# Design review: a nanobody against profilin

The target is profilin from Elasmobranchii, the group of sharks and rays.

Target sequence: MLDWKEYIASVLQDSAIADIAIVGCTPKNKKIWACRSDGVLGQITSQEVEVIIDKDRKSILQNGITIGGKKYSIIRDNMLLEKNPSMDIRTLGDEGKSICIGRLSKALMFLMGQKGVHGGVVNKKLHDLVDSLNRNGNI

Starting nanobody, numbered sequentially along the chain: EVQLVESGGGLVQPGGSLRLSCAASGGTRSTDRSGWFRQAPGKEREFVAAILRVLSSAAYADSVKGRFTISADNSKNTAYLQMNSLKPEDTAVYYCAKVNIFKITDWGQGTLVTVSS

Predicted structure:
Amino acid sequence: MLDWKEYIASVLQDSAIADIAIVGCTPKNKKIWACRSDGVLGQITSQEVEVIIDKDRKSILQNGITIGGKKYSIIRDNMLLEKNPSMDIRTLGDEGKSICIGRLSKALMFLMGQKGVHGGVVNKKLHDLVDSLNRNGNI
Amino acid sequence: EVQLVESGGGLVQPGGSLRLSCAASGGTRSTDRSGWFRQAPGKEREFVAAILRVLSSAAYADSVKGRFTISADNSKNTAYLQMNSLKPEDTAVYYCAKVNIFKITDWGQGTLVTVSS
Repeated sequence: MLDWKEYIASVLQDSAIADIAIVGCTPKNKKIWACRSDGVLGQITSQEVEVIIDKDRKSILQNGITIGGKKYSIIRDNMLLEKNPSMDIRTLGDEGKSICIGRLSKALMFLMGQKGVHGGVVNKKLHDLVDSLNRNGNI
Repeated sequence: EVQLVESGGGLVQPGGSLRLSCAASGGTRSTDRSGWFRQAPGKEREFVAAILRVLSSAAYADSVKGRFTISADNSKNTAYLQMNSLKPEDTAVYYCAKVNIFKITDWGQGTLVTVSS
């Protein structure tokens, strides 16, 4: 019926979006709940999630983070904010894509923009999605 | 409570088009998707299309991709299903639905679409 798989399929119809993943972020569950079968975000590991949610932000601001073993620079880190936590990251180079990471109750949403889509656009879409989910339930 | 009323069904020849409407009334429930489902005689109700309101992006069943288009007019609390290149196998009662995350919270009563020469 309807589940995270159909939810992300709806998101992926937005022409500005290249990839999306929903990944558990609790101590008991850091597994991928949904992703594209052929997408980069399907390679996220539990260790990478632990880094993203760690309270110590100094190391990642200096060194960046990895997603599926690939390096990303931190553009903006608001993950520890009480209101509207998120984090904006980007790969280096002309072929780079922006990712915005947002926080649900028990999971992170990773939203990757297509090449050429400004990170601010990805951030706004991420926040709109997270706000909509929060208004409609506790997930 | 929300009441959903479908309209626009009818008899049409193969290759024809119909536009279904789903008007919501009786209050507003916060939902993230509007959808269309259909049920042919003797079959289970099946997914047709859904629109994610915040992005205006849509997903479709494989059997209708490229032929059907879902849309919404939030100012009128109305969802639409434009059905083109209709086939006899599209014959069914079409239901609109409101969806909260993964749960269908409201169903319409249905409108019959018959595709026959």

No measured affinities support what follows: the structures and the outcomes alike are computed predictions.

1. The first variant was D32F + L55Y + N100I, made on the starting design, which served as the first reference. Asp32, in the binder's CDR1 loop, made only light contact with the target's Tyr7, Ser132, Leu133 and Asn136. Leu55, in CDR2, lay against target Val11, Lys125 and Leu129. Asn100, in CDR3, contacted target Asn136 and used its side chain to hydrogen-bond to that residue's backbone. The variant is predicted to destabilize the complex strongly, so the reference stayed as it was. The model gave no reliable placement for the new side chains. One likely factor is that isoleucine at 100 cannot make a side-chain hydrogen bond, but the three changes were not separated.

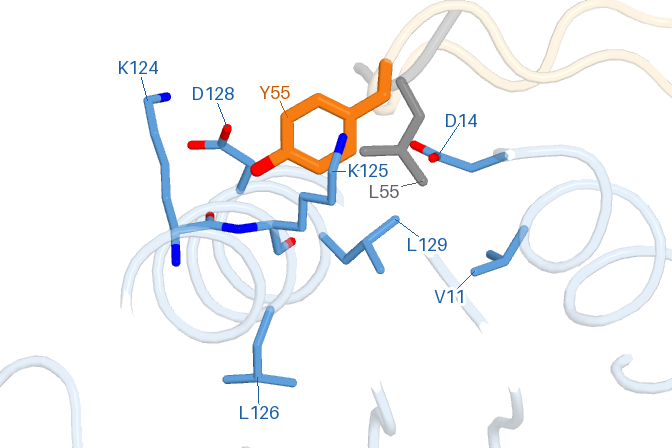
Close-up of L55Y laid onto the earlier design's pose, with the old side chain gray, the new one orange, and target residues including Val11, Lys125 and Leu129 blue. These views use one predicted model apiece and draw its polar contacts as dashes; only those that persist from model to model count as bonds in the text.

2. The next variant was F102G alone. Phe102, in CDR3, sat against target Leu2, Asp3 and Trp4 near the start of the target chain. With glycine there, predicted affinity rose, and F102G was carried into the reference. Gly102 has no side chain to offer, but its backbone now hydrogen-bonded with the backbone of target Leu2. Elsewhere, binder Asp32 gained contact with target Tyr7 and hydrogen bonds to Asn136 and Asn138, while Asn100 and Ile101 of the binder lost contacts around Asn136. Removing the bulky ring probably let the loop come closer to the target's backbone.

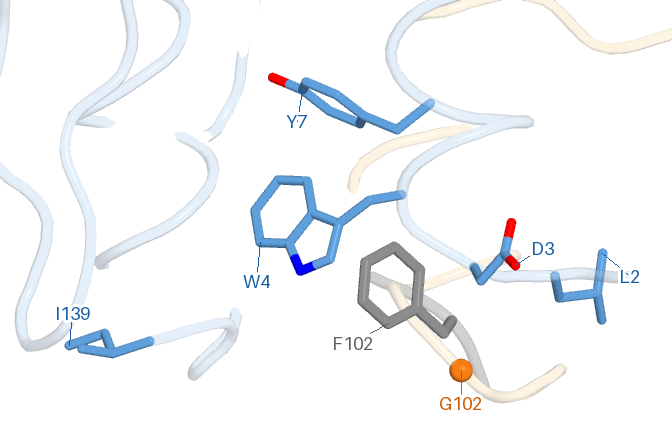
Close-up of F102G, with target residues Leu2, Asp3 and Trp4 among those drawn.

3. This variant combined S30N + R33L + V99K. Ser30, in CDR1, hydrogen-bonded to target Asn136; Arg33, also in CDR1, lay against target Tyr7; Val99, in CDR3, only grazed target Leu2. The trio is predicted to stabilize the complex by a large margin, and all three changes joined the reference. Asn30 made no lasting contact, but Leu33 reached target Leu2, Glu6 and Tyr7, and Lys99 lay along Leu2 and Asp3. The binder's Phe47 also gained contact with target Glu6. A nonpolar side chain at 33 plausibly suits Leu2 better than a charged one, although the gain cannot be assigned to any single change.

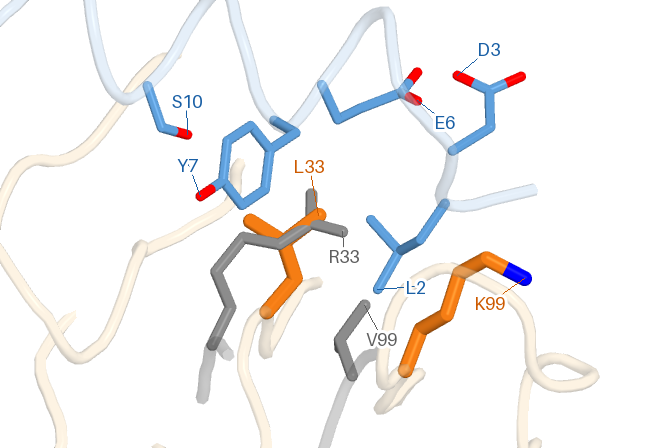
Close-up of R33L and V99K, with target residues Leu2, Asp3, Glu6 and Tyr7 among those drawn.

4. Next came L33N + I101V + T105D. Leu33 held the contacts with target Leu2, Glu6 and Tyr7 just described. Ile101, in CDR3, sat among target Asp3, Trp4, Tyr7 and Leu133, and the side chain of Thr105, also in CDR3, hydrogen-bonded to the backbone of target Leu2. Predicted affinity fell sharply, and the reference was kept. None of the three new residues could be placed with confidence. Polar asparagine is probably a poor substitute for leucine beside Leu2, but the valine and the aspartate may have contributed as much.

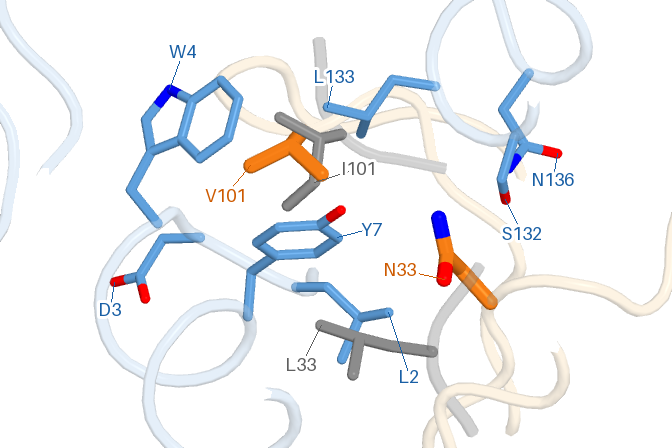
Close-up of I101V and L33N, with target residues Leu2, Trp4, Tyr7 and Leu133 among those drawn.

5. T31N was tried by itself. Thr31, in CDR1, had no lasting contact with the target. The change is predicted to destabilize the complex, though not drastically, and it was not carried forward. Asn31 brushed target Asn136, while the binder's Asp32 gained contact with Asn136 and its Val54 with Ser132. On paper these are small gains, so the contacts do not explain the fall.

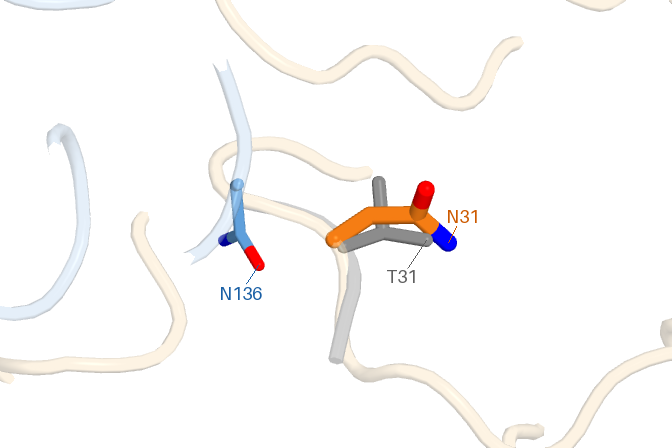
Close-up of T31N, with target residue Asn136 drawn.

6. The variant L33I + V54T + A58G touched CDR1 once and CDR2 twice. Leu33 contacted target Leu2, Glu6 and Tyr7; Val54 lay against target Asp128 and Leu129; Ala58 made slight contact with target Gln13. The complex is predicted to be strongly destabilized, and the reference did not change. The model was not sure where any of the three new residues sat. Threonine is close to valine in size but more polar, which may suit Leu129 less well; how much each change cost is unknown.

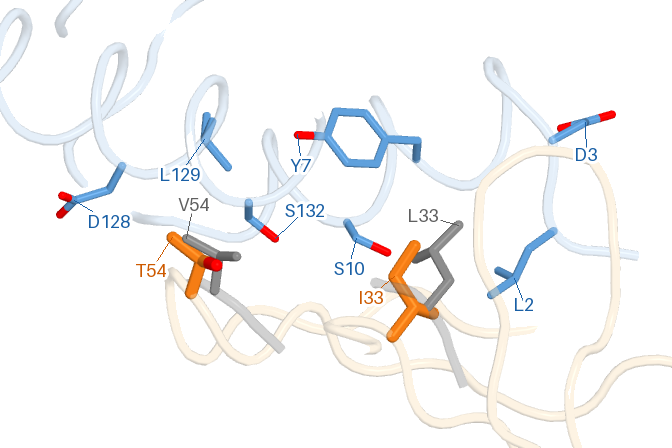
Close-up of L33I and V54T, with target residues Leu2, Tyr7, Asp128 and Leu129 among those drawn.

7. V54K tested position 54 alone. Val54 in CDR2 rested on target Asp128 and Leu129. With lysine, predicted affinity dropped by a large margin, and valine stayed in the reference. Lys54 still met Asp128 and added Ser132, but its contact with Leu129 was gone. The opposite charge of Asp128 evidently did not compensate in the prediction, perhaps because a long charged side chain replaced a compact nonpolar one.

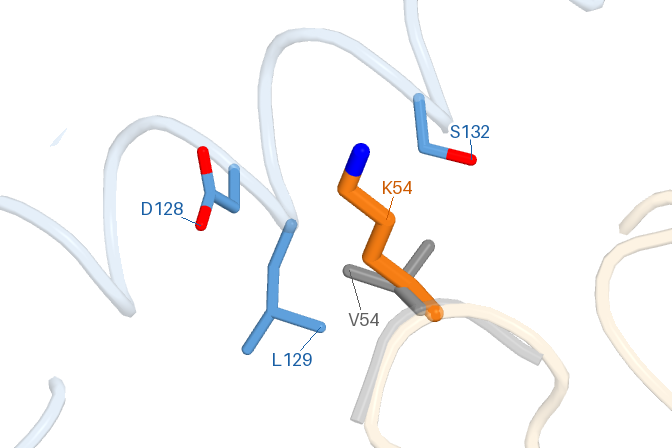
Close-up of V54K, with target residues Asp128, Leu129 and Ser132 drawn.

8. Here the combination was N30Y + R53N + A58T. Asn30 in CDR1 had no lasting contact. Arg53 in CDR2 hydrogen-bonded to target Ser132, although it also sat near the like charge of target Arg135. Ala58 touched target Gln13 lightly. The variant is predicted to destabilize the complex greatly, leaving the reference unchanged. Tyr30 found no steady partner, Asn53 lost the bond to Ser132, and Thr58 made only light contacts with Ala9, Ser10 and Gln13. The shorter asparagine probably could not replace arginine's reach, but its share of the loss is not isolated.

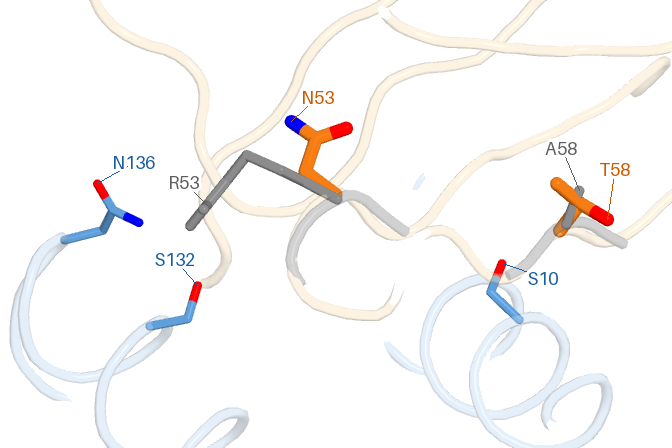
Close-up of A58T and R53N, with target residues Ser10, Ser132 and Asn136 drawn.

9. N30L + D32K + L52Y followed. Asn30 had no lasting contact; Asp32 hydrogen-bonded to target Ser132 and Asn136; Leu52, in CDR2, lay against target Tyr7 and Val11. Predicted affinity fell steeply, so none of the changes was kept. No dependable position emerged for the new side chains. D32K reverses the charge at a residue that had been hydrogen-bonding, which may have hurt, but the larger, more polar tyrosine at 52 is an equally open suspect.

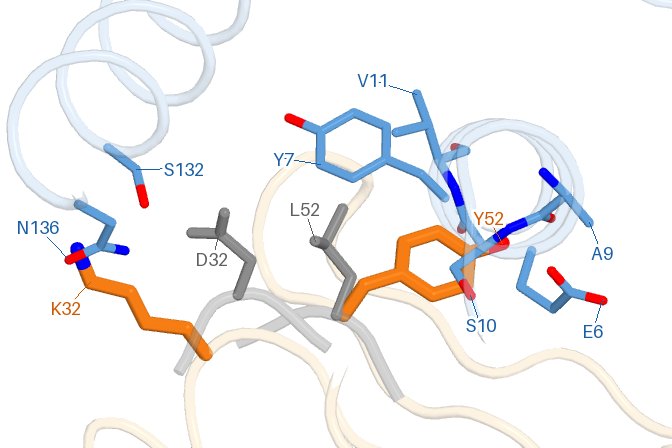
Close-up of L52Y and D32K laid onto the earlier design's pose, with target residues Tyr7, Val11, Ser132 and Asn136 among those drawn.

10. S34P was a single change in CDR1. Ser34 only grazed target Leu2. Proline in its place is predicted to destabilize the complex severely, and the reference kept its serine. Pro34 had no steady contact. Elsewhere, the binder's Ala97 lost its contact with Leu2 and its Asn100 lost a hydrogen bond to Asn136, while Val54 and Ala59 picked up Ser132 and Ser10. Since Ser34 did little at the interface itself, the likelier cause is that proline's rigid backbone disturbed the binder around it.

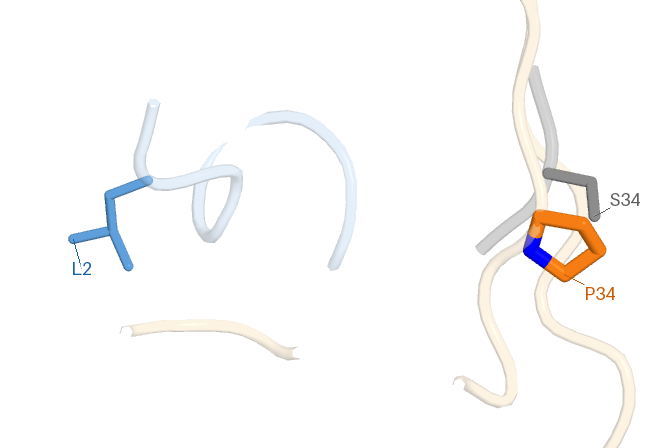
Close-up of S34P, with target residue Leu2 drawn.

11. I104P placed a proline in CDR3. Ile104 had no lasting contact with the target. The change is predicted to stabilize the complex, and I104P entered the reference. Pro104 did not touch the target either, so the contacts do not show where the gain comes from. An effect on the loop's own shape is possible but unproven.

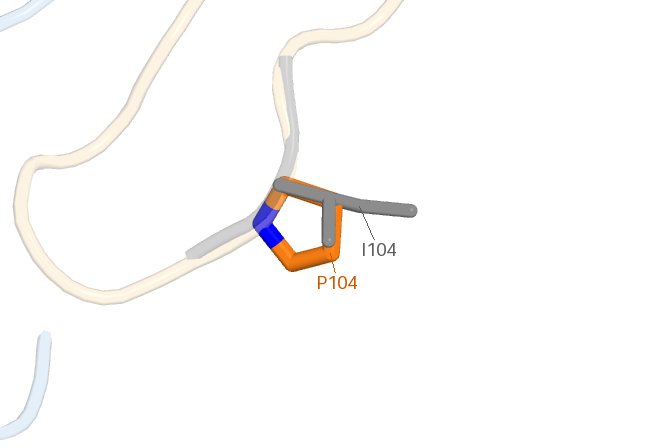
Close-up of I104P, where no target residue is near enough to be drawn.

12. A59S altered the end of CDR2. Ala59 sat against target Ala9. Predicted affinity fell, and alanine was retained. Ser59 kept the contact with Ala9 and even added a hydrogen bond to target Ser10, while the binder's Lys99 lost its contact with Asp3. That distant loss may matter, but the contacts at position 59 do not account for the result. A new hydrogen bond is no guarantee of a better prediction.

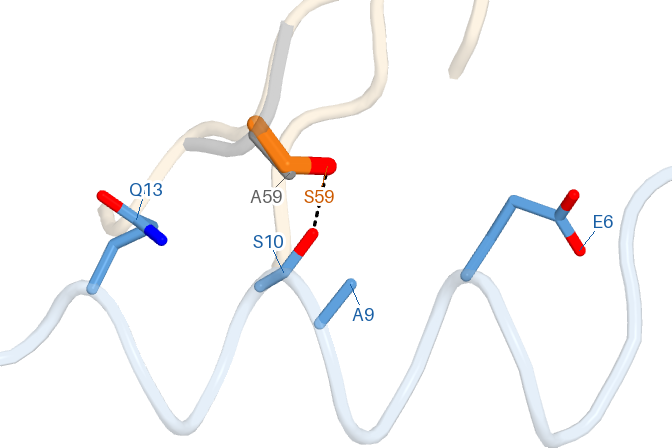
Close-up of A59S, with target residues Ala9 and Ser10 among those drawn.

13. The variant L33N + L55I + S57G changed three contacting residues. Leu33 met target Leu2, Glu6 and Tyr7. Leu55 lay against Val11, Asp14, Lys125 and Leu129 of the target. Ser57, in CDR2, touched target Gln13 and hydrogen-bonded through its side chain to the backbone of Ser10. The complex is predicted to be much less stable, and the reference stood. The new residues had no trustworthy placement. Glycine cannot supply the side-chain hydrogen bond that serine made, which is one probable cost among three changes made together.

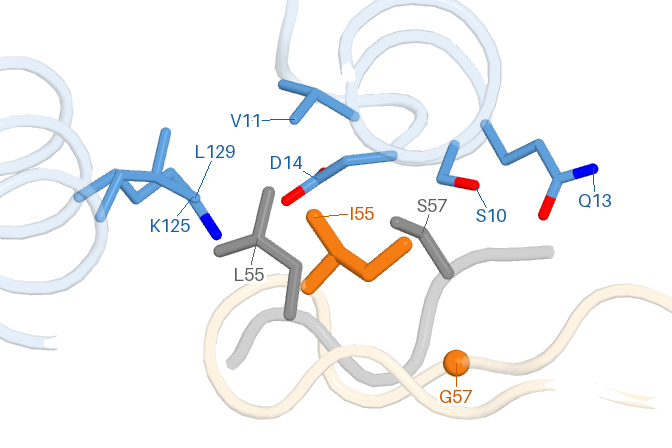
Close-up of L55I and S57G, with target residues Ser10, Val11, Lys125 and Leu129 among those drawn.

14. L52P changed one CDR2 residue. Leu52 contacted target Tyr7 and Val11. Proline there is predicted to destabilize the complex by a wide margin, so leucine remained. Pro52 could not be positioned reliably. Proline is both smaller than leucine and more rigid in its backbone, so it probably neither filled the same space nor let the loop keep its shape.

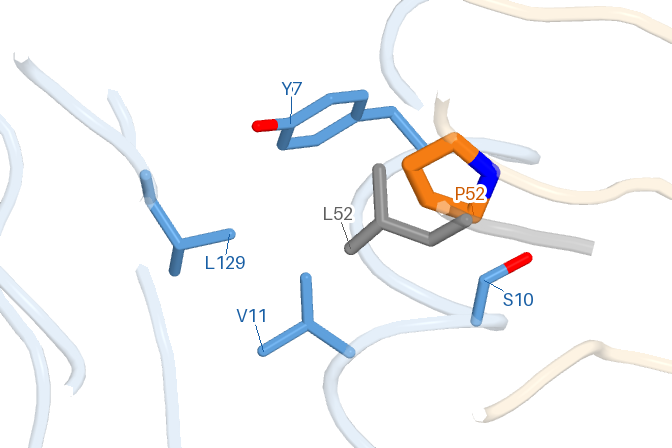
Close-up of L52P, with target residues Tyr7 and Val11 among those drawn.

15. L33I isolated a change seen earlier only in company. Leu33 contacted target Leu2, Glu6 and Tyr7. Predicted affinity fell sharply, and the reference kept leucine. Ile33 still met Leu2 and Tyr7 but lost Glu6, and the binder's Thr105 lost its hydrogen bond to the backbone of Leu2. The two side chains are equally large and similarly nonpolar, so the difference probably lies in shape: isoleucine branches closer to the backbone.

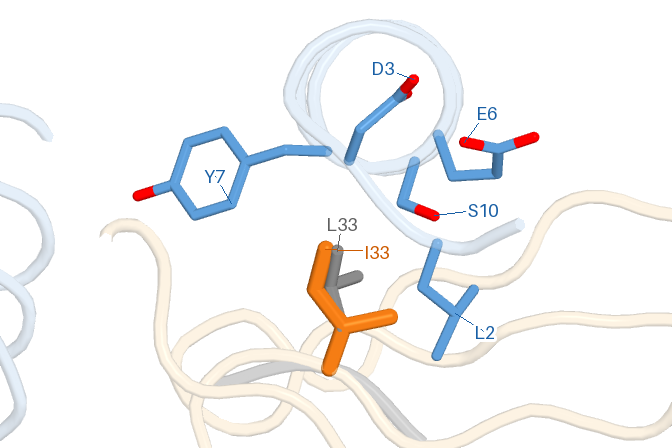
Close-up of L33I, with target residues Leu2, Glu6 and Tyr7 among those drawn.

16. D32L + L52F + S57R was tried next. Asp32 hydrogen-bonded to target Ser132 and Asn136, Leu52 lay against Tyr7 and Val11, and Ser57 touched Gln13 and bonded to the backbone of Ser10. The variant is predicted to destabilize the complex strongly, and nothing was carried forward. Yet contacts were gained: Leu32 and Phe52 each touched more of the target, Arg57 formed a salt bridge with Asp14, and the binder's Lys99 formed one with Glu6. Against that, the hydrogen bonds of Asp32 and Ser57 disappeared, and Leu33 lost Glu6 and Tyr7. Perhaps the larger side chains displaced Leu33, though the changes cannot be told apart.

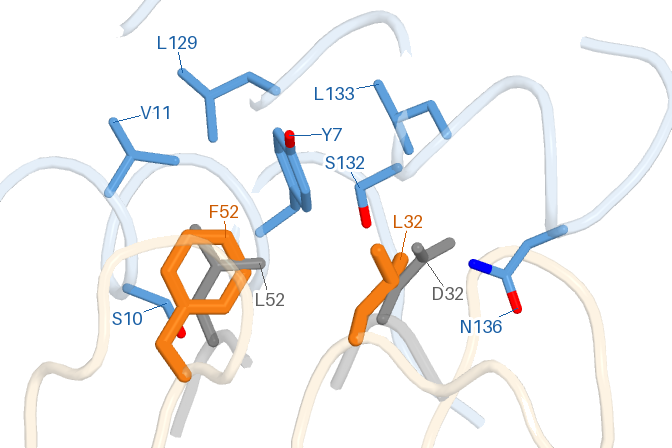
Close-up of D32L and L52F, with target residues Tyr7, Val11, Ser132 and Asn136 among those drawn.

17. L33N + R53E + K99R spanned all three loops. Leu33 contacted target Leu2, Glu6 and Tyr7; Arg53 hydrogen-bonded to Ser132; Lys99 lay along Leu2 and Asp3. Predicted affinity fell, though less severely than with L33I alone, and the reference was unchanged. Asn33 kept Leu2 and Tyr7, Glu53 had no steady contact, and Arg99 moved to Trp4. The binder's Asp32 gained a salt bridge with target Arg135 but lost its hydrogen bond to Asn136. Losing the bond from Arg53 to Ser132 is a plausible cost, not an isolated one.

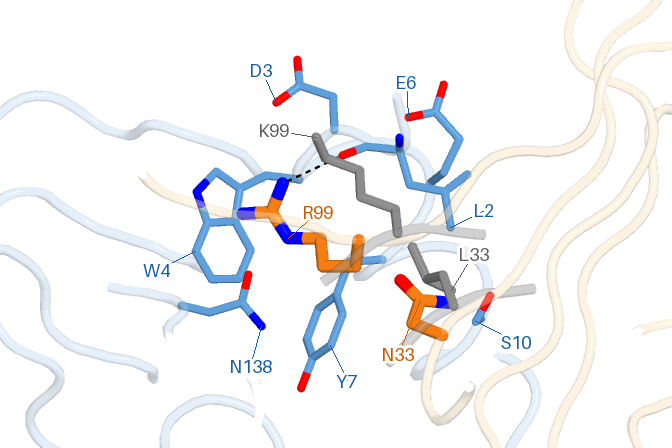
Close-up of L33N and K99R, with target residues Leu2, Asp3, Trp4 and Tyr7 among those drawn.

The best design is therefore the reference set at I104P, which carries S30N, R33L, V99K, F102G and I104P. Its predicted affinity is far above that of the starting nanobody.

Final sequence: EVQLVESGGGLVQPGGSLRLSCAASGGTRNTDLSGWFRQAPGKEREFVAAILRVLSSAAYADSVKGRFTISADNSKNTAYLQMNSLKPEDTAVYYCAKKNIGKPTDWGQGTLVTVSS

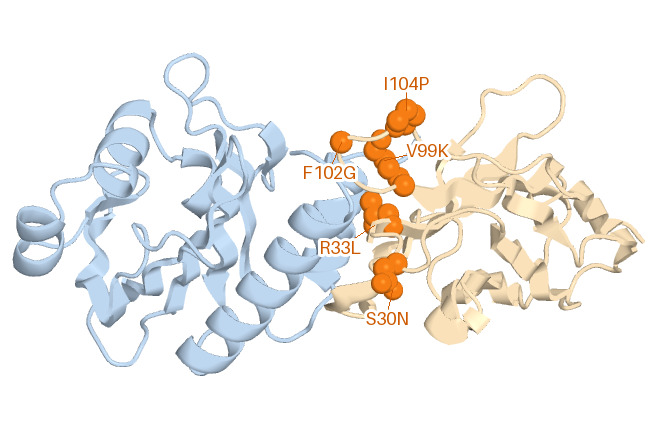
The whole final complex, with the target pale blue, the binder pale orange, and the side chains that differ from the start shown as orange spheres.

**What this target wants from a binder**

The predictions favor a compact nonpolar core with hydrogen bonds around it. Leucine at binder position 33, beside target Leu2, Glu6 and Tyr7, has the clearest support: isoleucine alone cost a great deal, and asparagine lost in every combination that included it. Leucine also looks best at 52, against Tyr7 and Val11, and at 55, near Val11 and Leu129, though apart from L52P the evidence there comes from combined changes. Position 54 favors small, nonpolar valine over lysine, and position 59 favors alanine over serine.

Around that core, Asp32, Arg53 and Ser57 supply hydrogen bonds to Ser132, Asn136 and the backbone of Ser10. Every variant that replaced one of them lost predicted affinity, but always alongside other changes. Lysine at 99, near acidic Asp3, arrived in a successful trio, so its own value is uncertain, as is that of Ile101 and Thr105, which were replaced only together.

In CDR3, glycine is favored over phenylalanine at 102, and proline over isoleucine at 104, the latter for reasons the contacts do not reveal. Proline is best avoided at 34 and 52. Finally, added contacts are a weak guide here: several variants gained them, even salt bridges, and were still predicted to bind less well.